A tyrosine flanked by leucine and arginine side chains marks the binding site on the chromophore lyase CpcS/CpeS from Nostocales. The site consists mostly of strands, and its partner here is an 83-residue minibinder.

Target sequence: MSFLILISMTIVQTPASSSNSFPQNWQGTWSGTMFNSPVQGRSQTVPMTLRIQPISNNPMRYSWQITYGTGAKKLVRNYELVAKDQGASHFVIDEKDGTLIDAWWVGDRLYSQFRVKNRLLNTQYERQSNRLHYELVTYQSVSSAQGENEQQKVPFESYQLQVVQSAELSLAK

Starting binder: MSDFEAAILRKPIAVIMTVKLPDGEVTFLLWSERKGNKYIISVVVLEGTADEEEALEELKKRFEEAAKEEGEADVEIEIERRD

Predicted structure:
């Protein structure tokens, strides 16, 4: 007997679409306070601005300028967000120094993750209305073997939280 | 920790770092950039209870040691204080 009855009962759920308006609808200057929260030690705050603008004559690229501090006491990084295909989930943060960081648009958030030495960094951004959430989490990798006895131990890698940087940025008028 | 400083040299994100001295400490916001044969460490003093120039010299020594351990002993470390 056939599987045709099962087909008539299947509900096709369209996943929430990644809007074709990202990154267009994220354009602007987003400003607020970045909170640096280490697991050990004191927390700090630093002014933070993210400026996102289209790059002339290149629909696949947006400036992604990150500024920490204000006035003479500011640090500026001129990154670019690069779409790797039109309307898709795969982007790259081009740090303009030969470093390319994969970024993934999933569930209305932009995620990136990479490791340098024994430090794993995870970054995410999310826009809700006129607020843009930024978070960067840094871990230290720690290798071990885990199990009840020596014959049952398997290689195990732990990622121990070191610091969280977060900000709630507001769209400037 | 030389791996931490090496990570900063290789991945230029904004980092908050505290240098501890016998008479106190100084906390910096810093960012590394490679220009030619230099690592330029841009630095903003956020807070501190110790001598800032002494802390900057200690910071420079840490990055010099990290660069040496990464096989870049002949790359100059330059501290650029932002005011």
């Amino acid at each position: 007997m056939s599987f045709l009855i099962l087909i008539s009962m299947t509900i096709v759920q369209t996943p929430a679409s990644s809007s074709n308006s990202f990154p267009q609808n994220w354009q602007g200057t987003w400003s607020g306070t970045m909170f640096n929260s280490p697991v050990q030690g004191r927390s700090q705050t630093v002014p933070m601005t993210l400026r996102i603008q289209p790059i002339s004559n290149n629909p696949m690229r947006y400036s992604w300028q990150i500024t920490y501090g204000t006035g003479a006491k500011k640090l500026v990084r001129n990154y670019e967000l690069v779409a790797k295909d039109q309307g898709a989930s795969h982007f790259v943060i081009d740090e303009k120094d030969g470093t390319l960081i994969d970024a993934w648009w999933v569930g209305d958030r932009l995620y990136s993750q990479f490791r340098v030495k024994n430090r794993l960094l995870n970054t995410q951004y999310e826009r809700q209305s006129n607020r843009l959430h930024y978070e960067l989490v840094t871990y230290q990798s720690v290798s071990s073997a885990q199990g009840e006895n020596e014959q049952q131990k398997v290689p195990f890698e732990s990622y121990q939280l070191q610091v969280v940087q977060s900000a709630e940025l507001s769209l400037a008028k | 920790m030389s791996d931490f400083e090496a990570a900063i040299l290789r991945k230029p994100i904004a980092v908050i770092m505290t240098v501890k001295l016998p008479d106190g400490e100084v906390t910096f916001l810093l960012w590394s950039e490679r220009k030619g044969n230099k690592y330029i460490i841009s630095v903003v003093v956020l807070e501190g209870t110790a001598d800032e120039e002494e802390a900057l010299e200690e910071l420079k020594k840490r990055f010099e040691e990290a660069a040496k351990e990464e096989g870049e002993a002949d790359v100059e470390i330059e501290i650029e204080r932002r005011d």

All interfaces are computer models, and every effect on binding is predicted from them rather than measured. Each mutant is built on the running best, initially the starting binder, and compared with it.

## Position 27

Problem: What does p.Thr27Gln do in the binder's second strand?

Solution: The swap is predicted to be damaging and is dropped. Thr27 rests against target Gln44, but the mutant cannot be placed reliably, so its contacts are unknown. Threonine's branched side chain may suit this strand better.

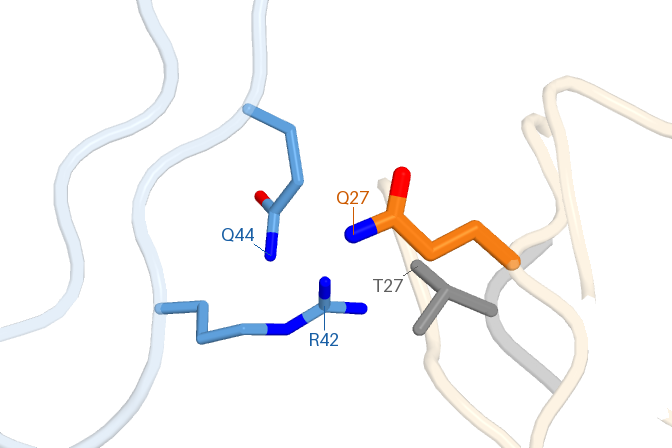
The p.Thr27Gln swap beside target Arg42 and Gln44, with the old side chain gray, the new one orange and target residues blue. Here and below, any dashes link polar atoms that lie close in one sampled model; the text follows the consensus of the predictions, so the two can differ.

## Positions 3 and 30

Problem: How does p.Asp3Glu in the first helix fare with p.Leu30Lys in the second strand?

Solution: The pair gives a large predicted loss and is discarded. Binder Asp3 only grazes target Lys117 and Asn118, as binder Leu30 does target Leu75. The mutant has no dependable binding arrangement, and these faint contacts cannot assign the blame.

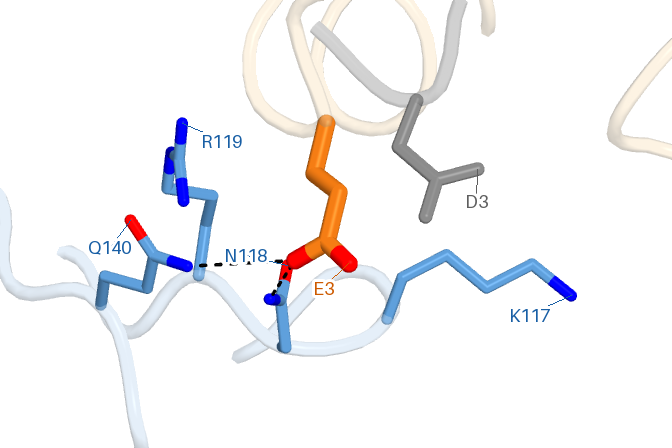
The p.Asp3Glu swap near target Lys117, Asn118 and Arg119.

## Positions 13 and 82

Problem: What follows from two loop swaps, p.Ile13Gln and p.Arg82Lys?

Solution: This mutant is more likely to bind, by the model, and becomes the running best. Gln13 keeps isoleucine's contact with target Leu121 and also reaches target Phe114. Lys82 lies against target Leu75 as arginine did. The added contact may help, but neither swap is tested alone.

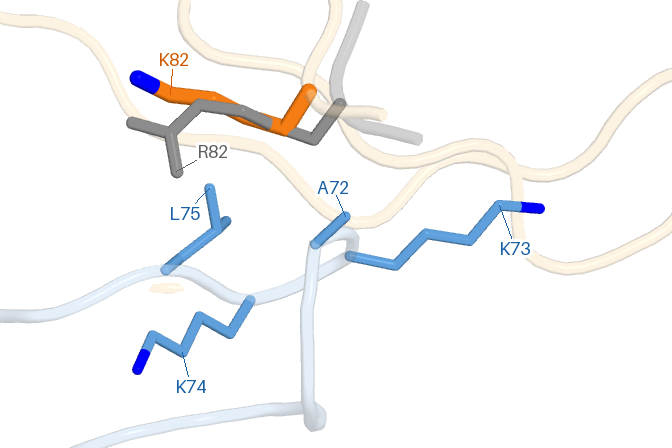
The p.Arg82Lys swap beside target Lys73, Lys74 and Leu75.

## Position 44

Problem: What is the effect of p.Val44Trp in the third strand?

Solution: A predicted loss follows, so valine stays. Val44 sits against target Lys73 and Leu75, whereas tryptophan meets target Val46 and Gly69 instead. The large ring probably fits poorly in the space valine fills.

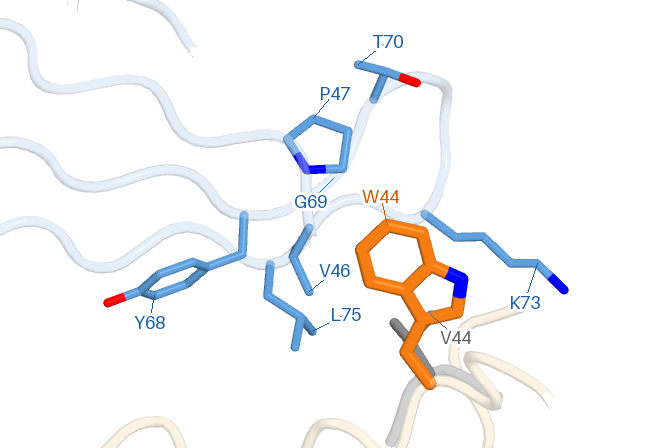
The p.Val44Trp swap among target Val46, Gly69, Lys73 and Leu75.

## Position 47

Problem: How does the third strand respond to p.Glu47Leu?

Solution: The swap is predicted to be severely damaging and is rejected. Glu47 only brushes target Gln44 at this stage, and the model finds no reliable placement for the mutant. So light a contact does not explain so large an effect.

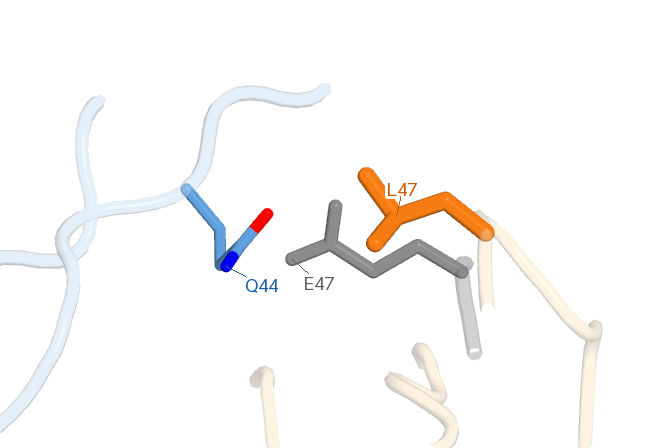
The p.Glu47Leu swap next to target Gln44.

## Position 82

Problem: What happens with p.Lys82Tyr, near the end of the binder?

Solution: By the model, this mutant is less likely to bind, and lysine remains. Lys82 leans on target Leu75, while tyrosine merely skims the target from Ala72 to Leu75. Binder Ala6 and Ala7 also lose their respective contacts with target Lys117 and Val116, suggesting that the disturbance spreads.

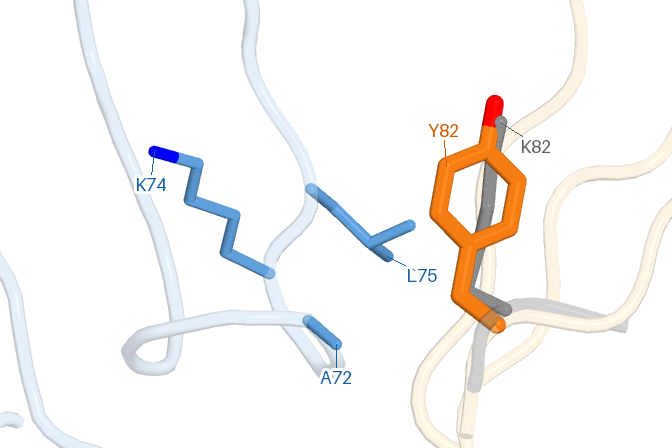
The p.Lys82Tyr swap near target Ala72, Lys74 and Leu75.

## Position 11

Problem: What does p.Lys11Ser do in the loop after the first helix?

Solution: It is predicted to be advantageous and joins the running best. Lys11 forms a salt bridge with target Glu95 and touches target Thr99, Ile101, Phe114 and Val116. Serine makes little contact, but neighbouring binder Pro12 now settles against target Glu95 and Phe114 and gains a backbone hydrogen bond to target Tyr79. A smaller residue may let the loop seat better, outweighing the lost salt bridge and the packing lost at binder Arg10, Thr27 and Leu29.

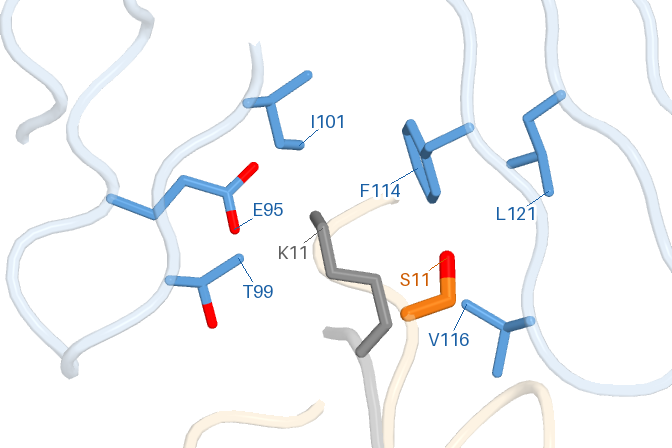
The p.Lys11Ser swap among target Glu95, Phe114 and Val116.

## Position 44 again

Problem: How does the strand swap p.Val44Tyr fare?

Solution: The predicted loss is large, and the running best stands. Tyrosine keeps valine's contacts with target Lys73 and Leu75 and adds target Gly69. Despite some new packing elsewhere, binder Ala7 parts from target Lys117 and Arg119, and binder Glu47 loses a hydrogen bond to target Gln44. As with tryptophan, bulk may be the trouble.

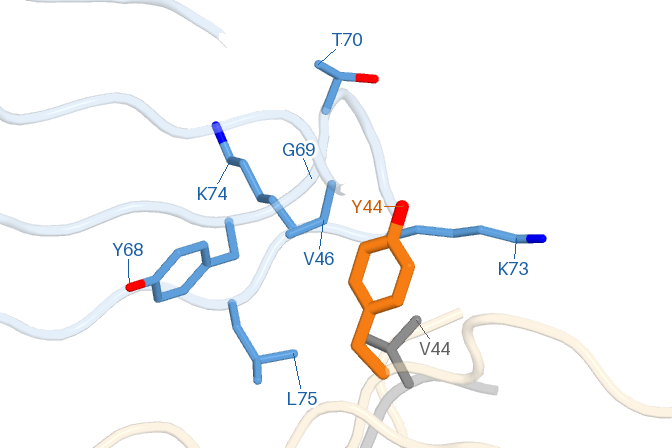
The p.Val44Tyr swap beside target Gly69, Lys73 and Leu75.

## Positions 32 and 82

Problem: What comes of pairing p.Ser32Asp in the second strand with p.Lys82Arg?

Solution: The model makes this mutant far less likely to bind, so neither swap is kept. Neither residue at position 32 touches the target consistently, and both at 82 touch it only lightly. The binder shifts, losing its Asp3 salt bridge to target Lys117 and its Glu47 hydrogen bond to target Gln44. Either swap could be responsible.

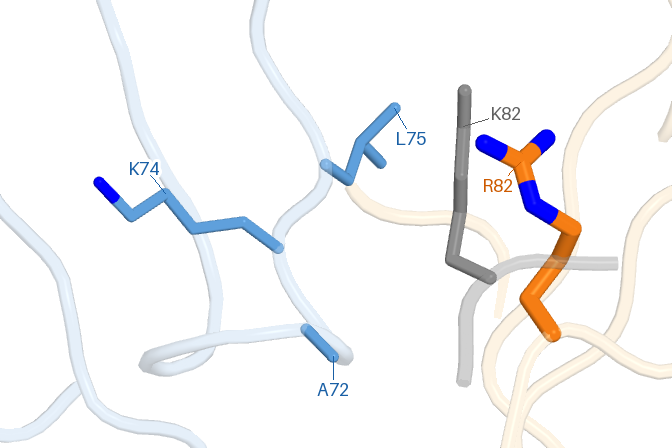
The p.Lys82Arg swap near target Ala72, Lys74 and Leu75.

## Position 31

Problem: What does p.Trp31Leu change in the second strand?

Solution: It brings a predicted gain and is carried forward. Tryptophan contacts target Leu75 and Arg77, and leucine holds both while adding target Tyr68. New hydrogen bonds link the binder's Ser11 backbone to target Arg77 and binder Gln13 to target Thr138. The smaller hydrophobic side chain may let the nearby loop approach more closely.

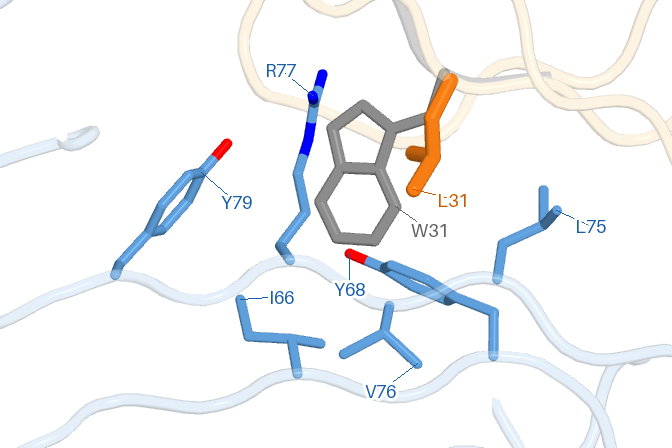
The p.Trp31Leu swap among target Tyr68, Leu75 and Arg77.

## Positions 14 and 70

Problem: How does the loop swap p.Ala14Tyr combine with p.Glu70Gln in the second helix?

Solution: Together they are predicted to be highly damaging and are set aside. Ala14 nestles against target Tyr68, with a backbone hydrogen bond to target Gln165, whereas tyrosine finds no lasting contact. Gln70 gives up glutamate's salt bridge to target Lys117. Binder Ser11 and Pro12 also lose their backbone bonds to target Arg77. This mutant alone cannot separate the two swaps.

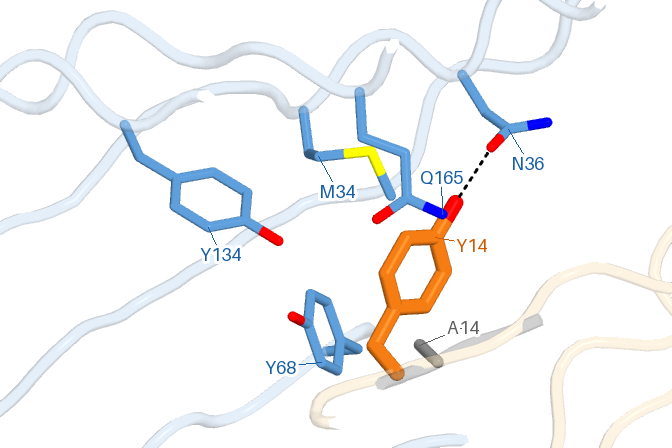
The p.Ala14Tyr swap near target Tyr68 and Gln165.

## Position 70

Problem: What does p.Glu70Gln do by itself?

Solution: It is predicted to be tolerated, leaving the running best unchanged. The salt bridge to target Lys117 disappears with no stable contact in its place, so it seems dispensable. That points to binder Tyr14, alone or in combination, as the source of the preceding loss.

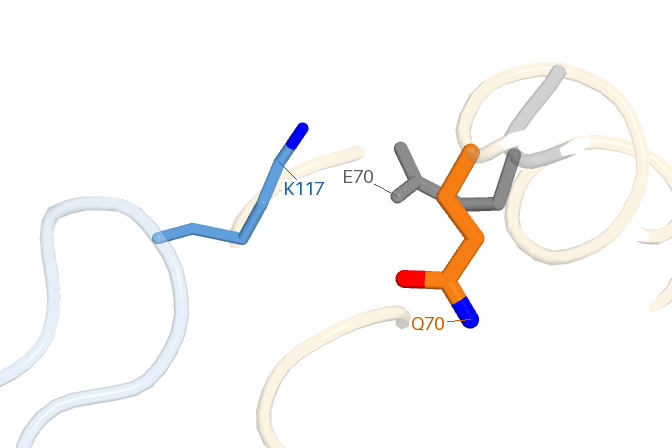
The p.Glu70Gln swap next to target Lys117.

## Position 3

Problem: And what about p.Asp3Glu alone?

Solution: Predicted binding is about level, and aspartate stays. A salt bridge to target Lys117 gives way to a hydrogen bond with target Asn118, perhaps an even trade. Suspicion for the earlier paired loss falls on p.Leu30Lys, although the binder has changed since.

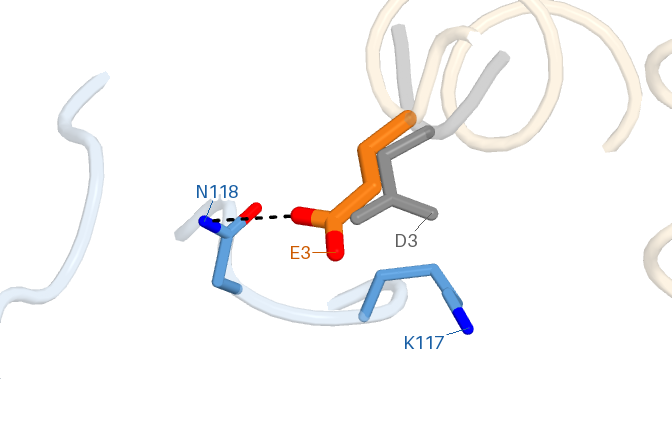
The p.Asp3Glu swap beside target Lys117 and Asn118.

## Position 14

Problem: How does the loop respond to p.Ala14Phe?

Solution: There is no clear predicted gain or loss, so alanine is retained. Phenylalanine keeps the contact with target Tyr68 and adds target Ile66, Leu75 and Arg77, but the loop loses hydrogen bonds to target Gln165, Arg77 and Thr138. Packing may offset those bonds. Size alone therefore seems unable to explain the tyrosine mutant, whose hydroxyl may be hard to bury here.

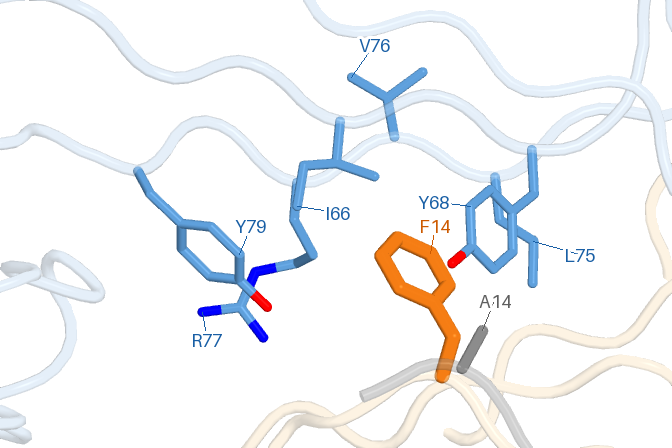
The p.Ala14Phe swap among target Ile66, Tyr68, Leu75 and Arg77.

## Position 11 again

Problem: What results from p.Ser11Asn?

Solution: The swap is predicted to be tolerated but is not adopted. Both residues bond to target Arg77 through the backbone, which needs no particular side chain. Binder Gln13 loses its contacts with target Leu121 and Thr138 at little apparent cost.

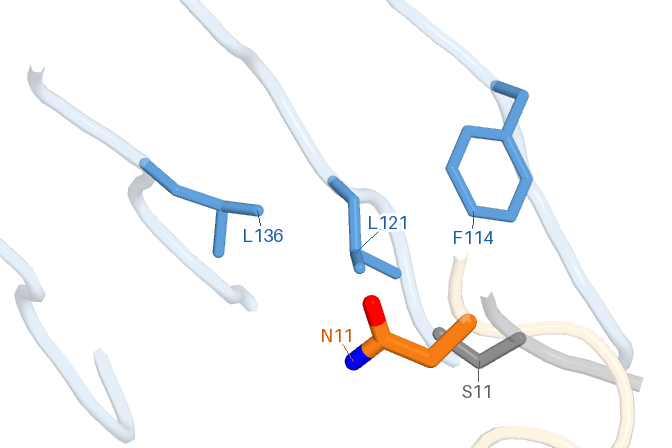
The p.Ser11Asn swap near target Phe114, Leu121 and Leu136.

## Position 7

Problem: What is the effect of p.Ala7Tyr in the first helix?

Solution: A predicted gain makes this mutant the running best. Alanine touches target Val116 and Arg119, and tyrosine extends that contact to target Leu121. Covering more hydrophobic surface plausibly outweighs binder Pro12's lost contacts with target Tyr79 and Glu95.

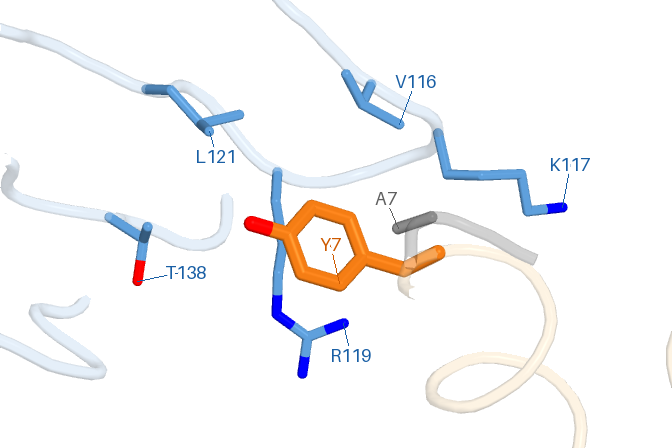
The p.Ala7Tyr swap beside target Val116, Arg119 and Leu121.

## Position 16

Problem: How does p.Ile16Trp fare in the first strand?

Solution: The mutant is about as likely to bind, by the model, and isoleucine stays. Tryptophan keeps the contacts with target Asn36 and Gln44 and adds target Met34 and Val46. Contacts lost at binder Leu31, Glu47 and Lys82 may cancel any benefit.

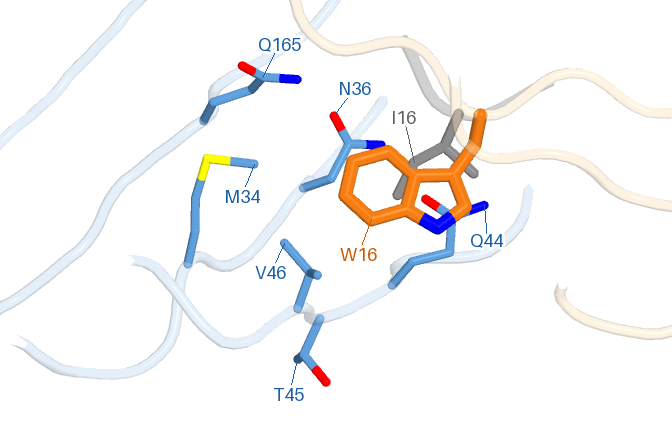
The p.Ile16Trp swap among target Met34, Asn36, Gln44 and Val46.

## What the predictions favor

The overall best carries p.Ala7Tyr, p.Lys11Ser, p.Ile13Gln, p.Trp31Leu and p.Arg82Lys. Its interface is modelled with confidence, and its predicted gain over the start is large.

Final binder: MSDFEAYILRSPQAVIMTVKLPDGEVTFLLLSERKGNKYIISVVVLEGTADEEEALEELKKRFEEAAKEEGEADVEIEIERKD

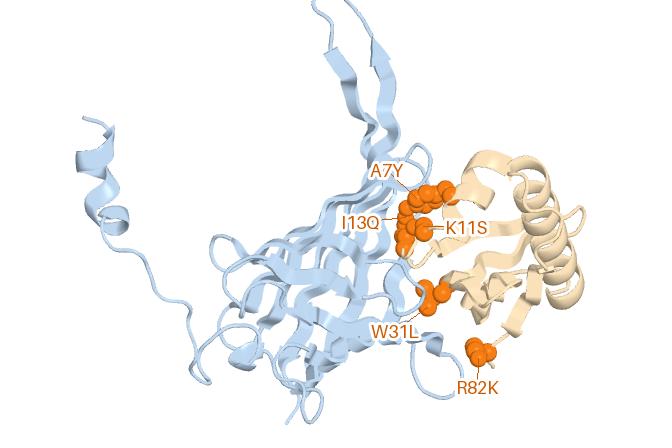
The final complex, with the target pale blue, the binder pale orange and side chains that differ from the start as orange spheres.

The predictions favor a closely seated binder loop at positions 11 to 14, whose backbone bonds to target Arg77 and Gln165. Serine or asparagine suits position 11, and alanine is enough at 14. Nearby, they favor leucine over tryptophan at 31, against target Tyr68, Leu75 and Arg77, and compact valine at 44, against target Lys73 and Leu75. A ring pays at position 7, where tyrosine covers target Val116, Arg119 and Leu121.

They also favor keeping binder Thr27, Lys82 and Glu47, the last of which pairs with target Arg42 and Gln44 in the final model. Individual salt bridges to target Lys117 appear optional. The changes to avoid are large aromatics at 44, glutamine at 27, leucine at 47 and tyrosine at 82. Lysine at 30, aspartate at 32 and tyrosine at 14 are suspect too, though each appears only in a paired swap.